Designing a minibinder against a family 32 glycosyl hydrolase

The binder covers a surface made mostly of beta strands and edged with loops, where aromatic and aliphatic side chains lie among charged ones. The target is a glycosyl hydrolase family 32 N-terminal domain-containing protein from an unclassified Planctomycetota bacterium, and the 76-residue binder meets it with helices 3 and 4. Nothing here has been made or tested, so all structures and outcomes are predictions.

Target sequence: MIINSDGEYLMYYVYDWYGDNSVRAATSTDGLAWTRFRIIGFKDNSMDPDVIQLDDGSYRIYFVNYLILSDFRSGPLSIHSAVSSDGVTWTYRGIEIQPAEPWERTWVGDPDTVEIGNGSHRMYYYGMDENDNSDIVSAVSQW

Starting binder: SDGPVENFDFDYVAASVEKGENLKEVMRKLMRLWRSLRDKLEEALDSGDKERFARLYAILIRANYSIVPVYKKMKQ

Predicted structure:
Amino acid sequence: MIINSDGEYLMYYVYDWYGDNSVRAATSTDGLAWTRFRIIGFKDNSMDPDVIQLDDGSYRIYFVNYLILSDFRSGPLSIHSAVSSDGVTWTYRGIEIQPAEPWERTWVGDPDTVEIGNGSHRMYYYGMDENDNSDIVSAVSQW
Amino acid sequence: SDGPVENFDFDYVAASVEKGENLKEVMRKLMRLWRSLRDKLEEALDSGDKERFARLYAILIRANYSIVPVYKKMKQ
């Protein structure tokens, strides 16, 4: 969730419909009264959305999905990104964080991004290895 | 200090969602918590206090996961 440059709250969240995850969106002026709005360009099984607003007023969103975006719910989970000029229509950008060995790691997930100044952002996320060890790790997303 | 955000009563939020009671007041408290956590996380990042950042970040995750159920219940 963010407060955008216009002072509006924007929330992207997971809606679970009988085991099918989808990203949905809502906006609010005060954080109390929320209006849902339709978004376009997300694949099914997208989870854990984390949105930021860039300096040019456009948006970037990070989300969890399978490494290969398909109808199959298989393989390692990875962190992907998309961009939007308006927060409504999203264009897929690619994989941002993935396991080093897709067949050896179980998943990465739970992205959250903070500004670190100079237009750069640091993402914090969980990584899990093949031995079920997990830790909070970070990466700089915009050099 | 970080006491108010670290002592936030998330169990009261979960109970309020389950009962469908006090949702507007609960949301107001969650939104105050969320704004305060964002400010404190920036302070911790700017000071290089990694331990403080990790503690506050865990609370922010919990706040984000609490806001969505309250919103969904308010829409019912």

Each mutant is built on the best design so far, called the template, and compared with it. All edits are to the binder.

The first mutant combines G3E in helix 1 with A58V in helix 4, where neither Gly3 nor Ala58 keeps a steady hold on the target. Do these edits enhance predicted binding? Yes, and both enter the template. Glu3 still makes no lasting contact, while Val58 reaches target Ile136. That hydrophobic contact may explain the gain, though neither edit is tried alone.

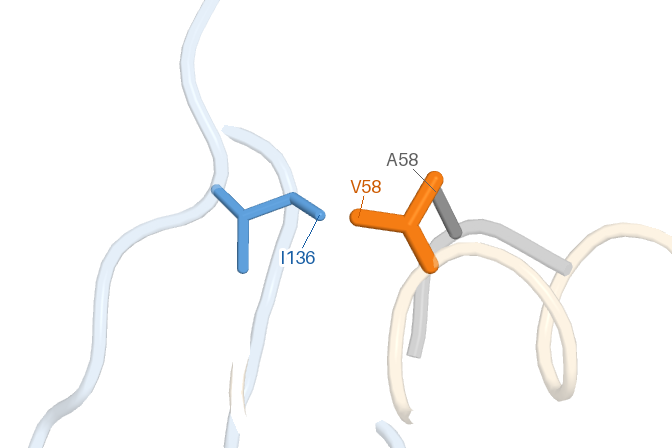
A58V beside target Ile136, with the old side chain gray, the new one orange and target residues blue, as in all close-ups. The close-ups each come from a single predicted structure, whose polar contacts are dashed; the text counts only contacts that most of the models share.

F53N and Y57F both alter helix 4. Phe53 rests on target Val114 and Tyr124, while Tyr57 lies against target Asp112 and Tyr124 and hydrogen-bonds to the Asp112 backbone. Is this mutant predicted to bind more strongly? No, it appears far weaker and cannot be placed reliably on the target. Losing the ring at 53, the hydroxyl at 57 or both could be responsible.

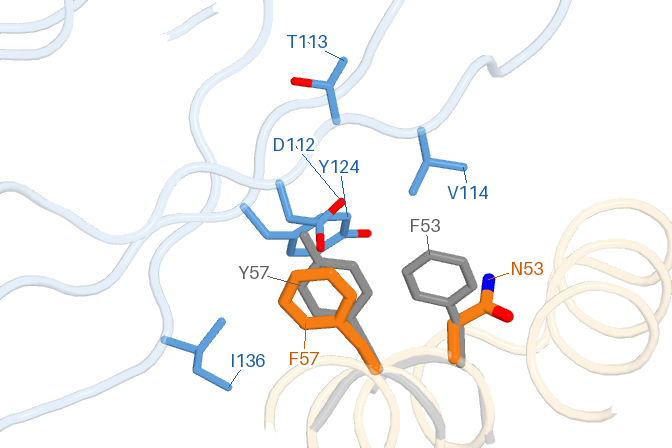
F53N and Y57F overlaid on the template's pose, near target Asp112, Val114 and Tyr124.

R38F replaces a helix 3 arginine that touches target Ile3, and F53W enlarges the ring over target Val114 and Tyr124. Is it true that mutant and template are predicted to bind about equally? No, the mutant binds far worse in the model, with no dependable docking position. Either ring may fit poorly, so simply keeping position 53 aromatic does not guarantee a fit for this pair.

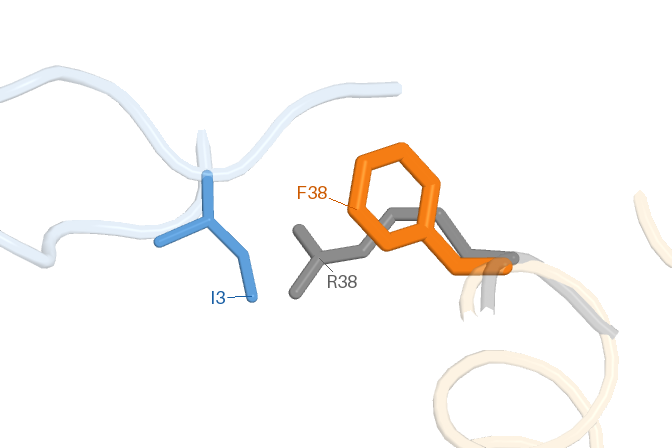
R38F overlaid on the template's pose, near target Ile3.

Leu41 in helix 3 has no lasting contact with the target. What does L41R do to the predicted interaction? It loosens it greatly, leaving the binder's placement uncertain. The contacts do not explain why.

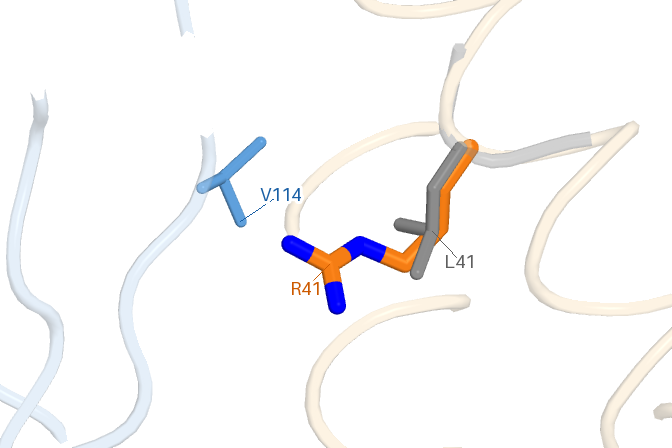
L41R overlaid on the template's pose, near target Val114.

R28W changes a helix 3 arginine lying against target Leu32, and K75D changes a helix 4 lysine that hydrogen-bonds to the backbone of target Trp34. Do they enhance modelled binding? No, they reduce it. Trp28 only grazes Leu32, and Asp75 trades the backbone bond for a salt bridge with target Arg36. Binder Leu45 and Phe53 also lose touch with target Ile116 and Val114, respectively, so the new charge pair seems too little to offset the lost packing.

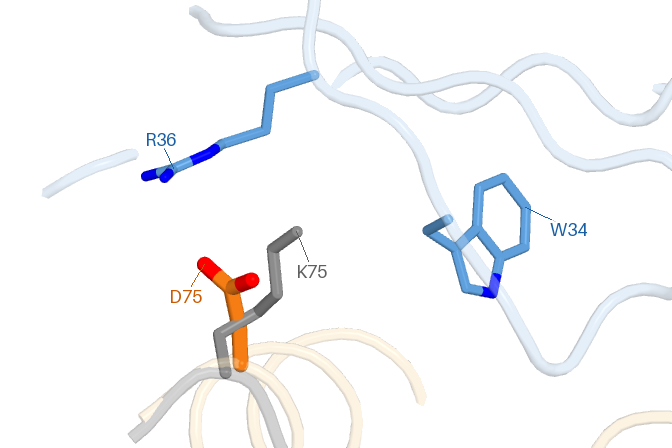
K75D with target Trp34 and Arg36.

M27Y replaces another helix 3 residue resting on target Leu32. Is this mutant predicted to bind more strongly? No, it appears much weaker, and no trustworthy complex emerges. A rigid ring with a polar tip probably cannot fit where flexible methionine does.

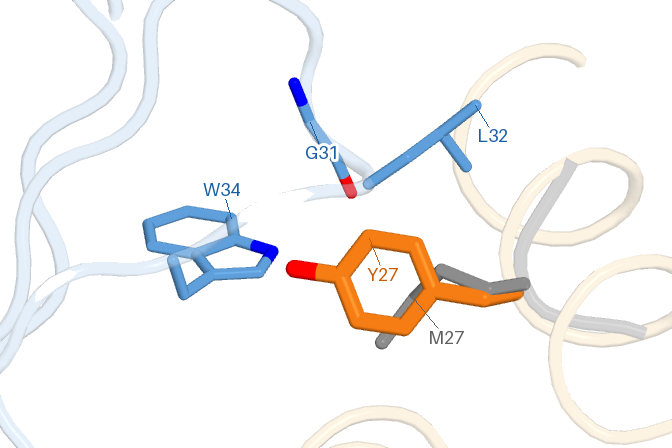
M27Y overlaid on the template's pose, near target Gly31, Leu32 and Trp34.

Y57E puts an acid in place of the tyrosine that lies against target Asp112 and Tyr124 and bonds to the Asp112 backbone. Should we expect about equal binding? No, the mutant is predicted to bind worse. The binder sits differently, with Glu57 just brushing target Leu69. The missing ring is a likely cause, perhaps compounded by repulsion from Asp112.

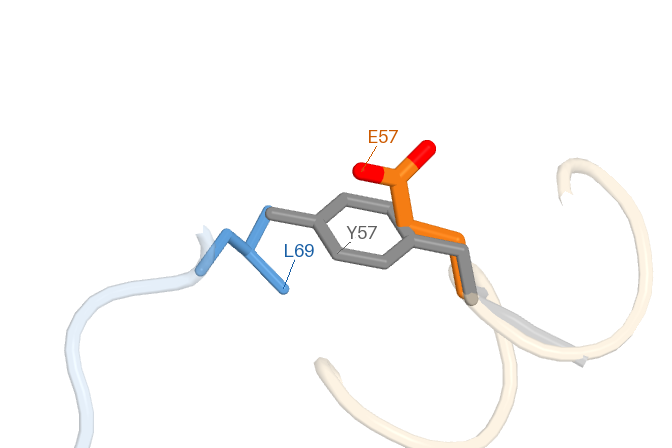
Y57E near target Leu69, with the template overlaid on the mutant's pose.

Y57V swaps that same tyrosine for a small hydrophobic residue. What happens to the modelled interaction? It loosens. The binder again shifts, and Val57 finds no steady partner. Since an uncharged replacement also loses ground, the position seems to need tyrosine's reach, ring or hydroxyl.

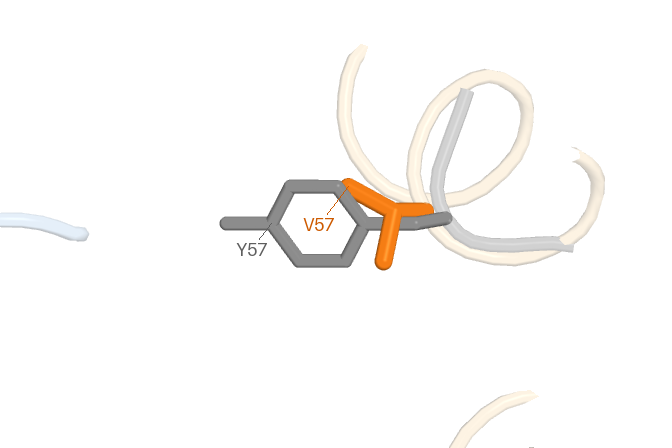
Y57V, with the template overlaid on the mutant's pose and no target residue close enough to draw.

P69A replaces a helix 4 proline that has no regular contact with the target. Does it enhance predicted binding? Yes, and it joins the template. Ala69 makes no steady contact either, and binder Tyr65 even loses its hydrogen bond to target Asp110. The benefit may be internal, since alanine supplies the helical backbone hydrogen bond that proline cannot.

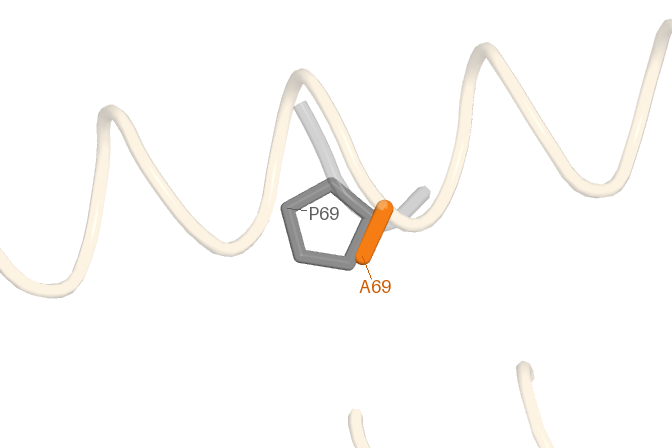
P69A, with no target residue close enough to draw.

L41R is now made on the template carrying Ala69, where Leu41 still lacks a steady target contact. Is this mutant predicted to bind more strongly? Yes, and Arg41 is kept. It forms a salt bridge with target Asp112 and leans on target Val114. Binder Tyr57 gains a hydrogen bond to the backbone of target Tyr126, and binder Tyr65 gains bonds to target Asp48 and Asp110. Only P69A separates this mutant from the earlier L41R, so a more regular helix 4 may be what lets the charge pair pay off.

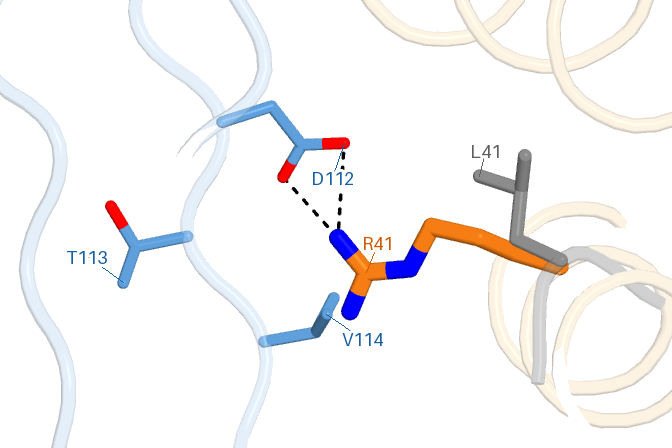
L41R with target Asp112, Thr113 and Val114.

L45F enlarges a helix 3 leucine that sits on target Val114 and Tyr124. Are mutant and template about equal in predicted binding? No, the mutant is worse. Phe45 lies against target Arg122 and Tyr124, and new contacts appear, including a salt bridge from binder Glu42 to Arg122. However, binder Trp34 leaves target Tyr9, and binder Tyr57 and Tyr65 lose their bonds to target Tyr126 and Asp110. The ring probably nudges the binder out of its better seating.

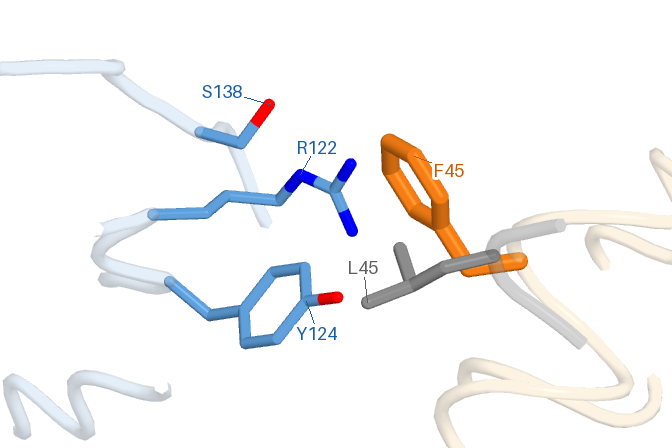
L45F near target Arg122, Tyr124 and Ser138, with the template overlaid on the mutant's pose.

D39E changes a helix 3 residue with no steady target contact, and Y65K replaces the helix 4 tyrosine bonded to target Asp48 and Asp110. What do they do to the computed interaction? They tighten it, and both are carried forward. Glu39 remains without a partner, while Lys65 forms a salt bridge with Asp110. A positive charge should suit this acidic patch, although the edits cannot be credited separately.

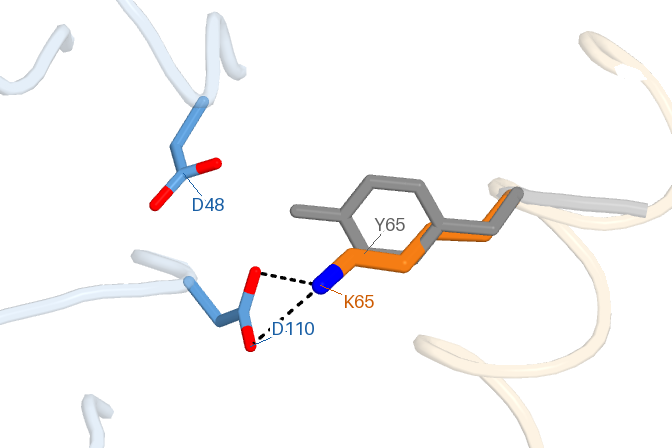
Y65K with target Asp48 and Asp110.

K24V alters a helix 3 lysine that only skims target Leu32. Does it enhance predicted binding? No, binding is essentially unaltered, and the template keeps Lys24. Valine skims Leu32 too, suggesting that this edge position contributes little with either residue.

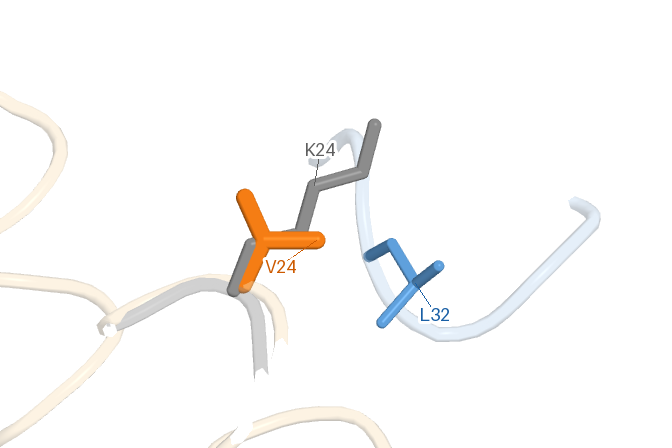
K24V beside target Leu32.

L45E and D46K change neighbors in helix 3, where Leu45 now touches target Val114 and Asp46 has no steady contact. Is the mutant predicted to bind more strongly? Yes, and it becomes the template. Glu45 lies along target Val114, Ile116 and Arg122, forming a salt bridge with Arg122 and a hydrogen bond to target Tyr124. Binder Arg41 also settles against target Asp112. Glutamate seems to offer both carbon for packing and a matching charge, though Lys46, which finds no target partner, may help indirectly.

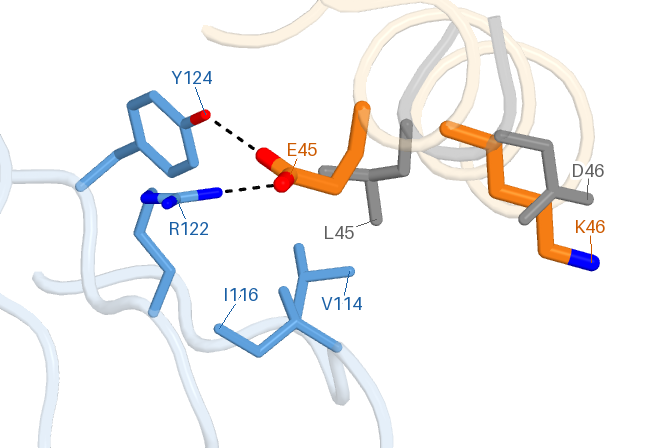
L45E and D46K with target Val114, Ile116, Arg122 and Tyr124.

E45S shortens the glutamate paired with target Arg122. With it comes Y71W, replacing a helix 4 tyrosine that rests on target Met11, Tyr13 and Trp34 and hydrogen-bonds to Tyr13. Is predicted binding about the same? No, it is worse. Ser45 keeps only the bond to target Tyr124, while Trp71 adds contact with target Ala26 but drops the Tyr13 bond. The lost salt bridge and packing at 45 are plausible causes, but the larger ring may share the blame.

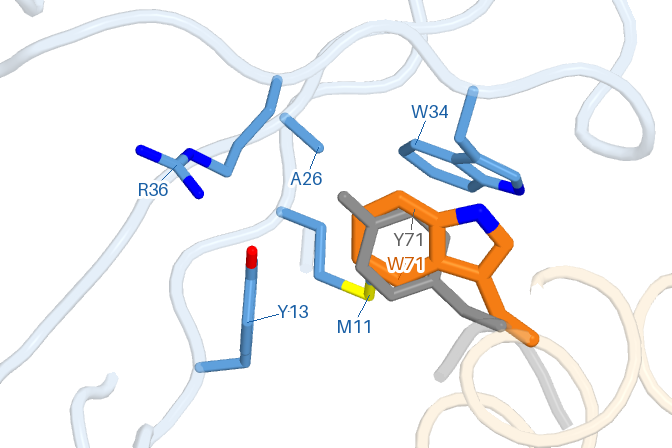
Y71W with target Met11, Tyr13, Ala26, Trp34 and Arg36.

I61V trims a helix 4 isoleucine that lies against target Asp110. What does it do to the modelled interaction? Nothing notable, and Ile61 stays. Valine maintains the contact, so the extra carbon appears dispensable.

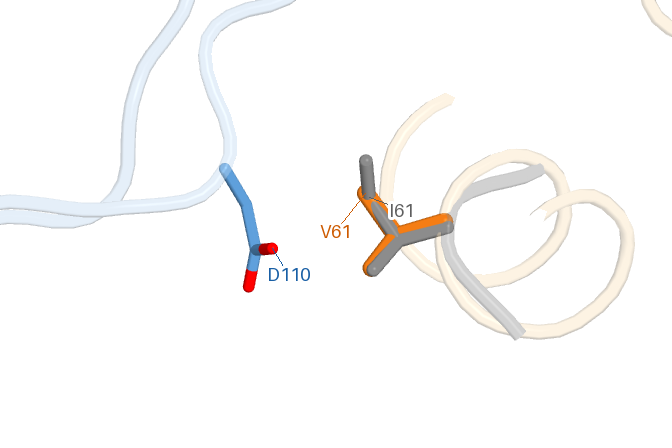
I61V beside target Asp110.

M31R changes a helix 3 methionine nestled among target Met1, Tyr9, Gly31 and Trp34, and I61S changes the isoleucine against target Asp110. Do they enhance predicted binding? No, they reduce it sharply, and the model cannot settle on a placement. A charge in the largely nonpolar pocket around 31 is probably costly, though serine may also remove needed packing at 61.

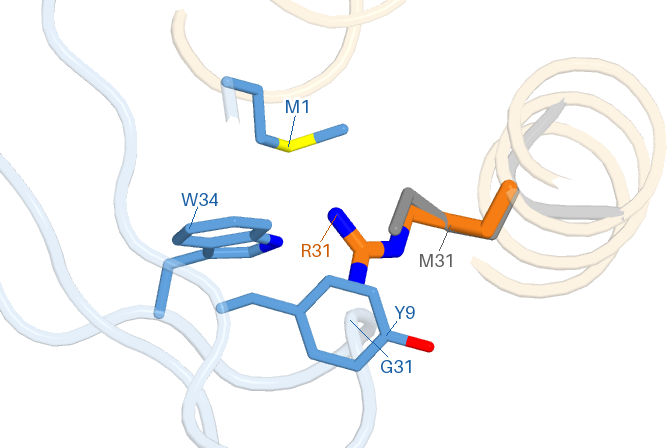
M31R overlaid on the template's pose, near target Met1, Tyr9, Gly31 and Trp34.

E45D shortens the acid that pairs with target Arg122, and Y71F removes the hydroxyl bonded to target Tyr13. Is this mutant predicted to bind more strongly? No, it appears comparable, and the template stands. Asp45 keeps the salt bridge and the bond to target Tyr124. Phe71 retains the ring's contacts and adds target Ala26 and Arg36, while binder Lys75 comes to rest on target Trp34. The charge at 45 and the ring at 71 seem to matter more than side-chain length or the hydroxyl.

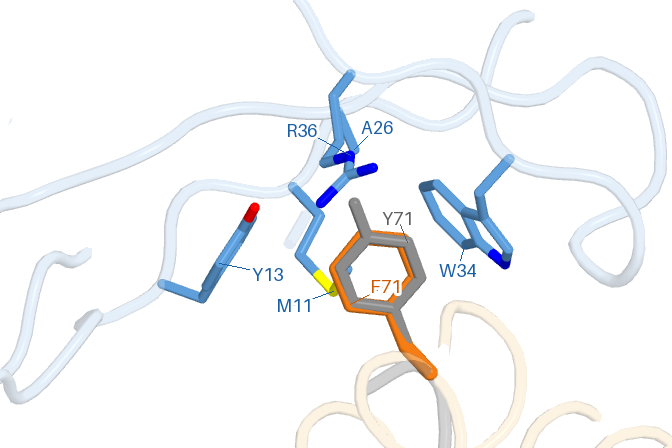
Y71F with target Met11, Tyr13, Ala26, Trp34 and Arg36.

The best design overall carries G3E, D39E, L41R, L45E, D46K, A58V, Y65K and P69A. It is predicted to bind far better than the starting binder, with a confidently modelled interface.

Final binder: SDEPVENFDFDYVAASVEKGENLKEVMRKLMRLWRSLREKREEAEKSGDKERFARLYVILIRANKSIVAVYKKMKQ

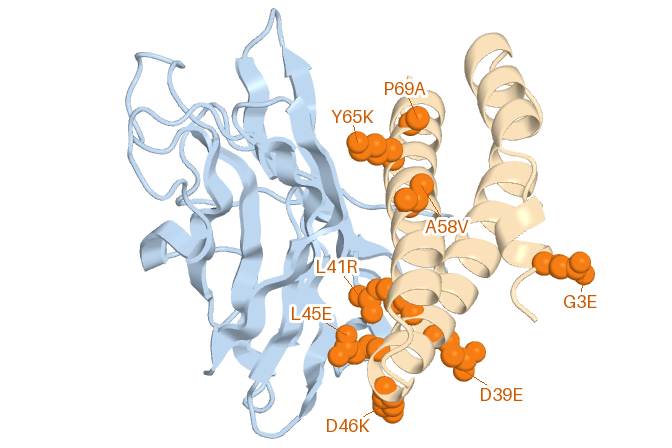
The final complex, with the target pale blue, the binder pale orange and side chains that differ from the start as orange spheres.

The predictions favor a binder that combines close packing with matched charges. At one end of the interface, binder Met27, Met31 and Trp34 cover the patch around target Met1, Ile3, Tyr9 and Leu32, and a tyrosine or phenylalanine at 71 covers target Met11, Tyr13 and Trp34. At the other, binder Phe53 and Tyr57 lie against target Tyr124, with isoleucine or valine at 61 beside target Asp110. The favored charges are arginine at 41 for target Asp112, an acid at 45 for target Arg122 and lysine at 65 for target Asp110, with Arg41 helping only once alanine replaces Pro69.

The same predictions argue against tyrosine at 27, phenylalanine at 45, and glutamate or valine at 57. Replacing Phe53, putting a charge at 31 or using serine at 45 or 61 also looks risky, although those edits appear only in pairs.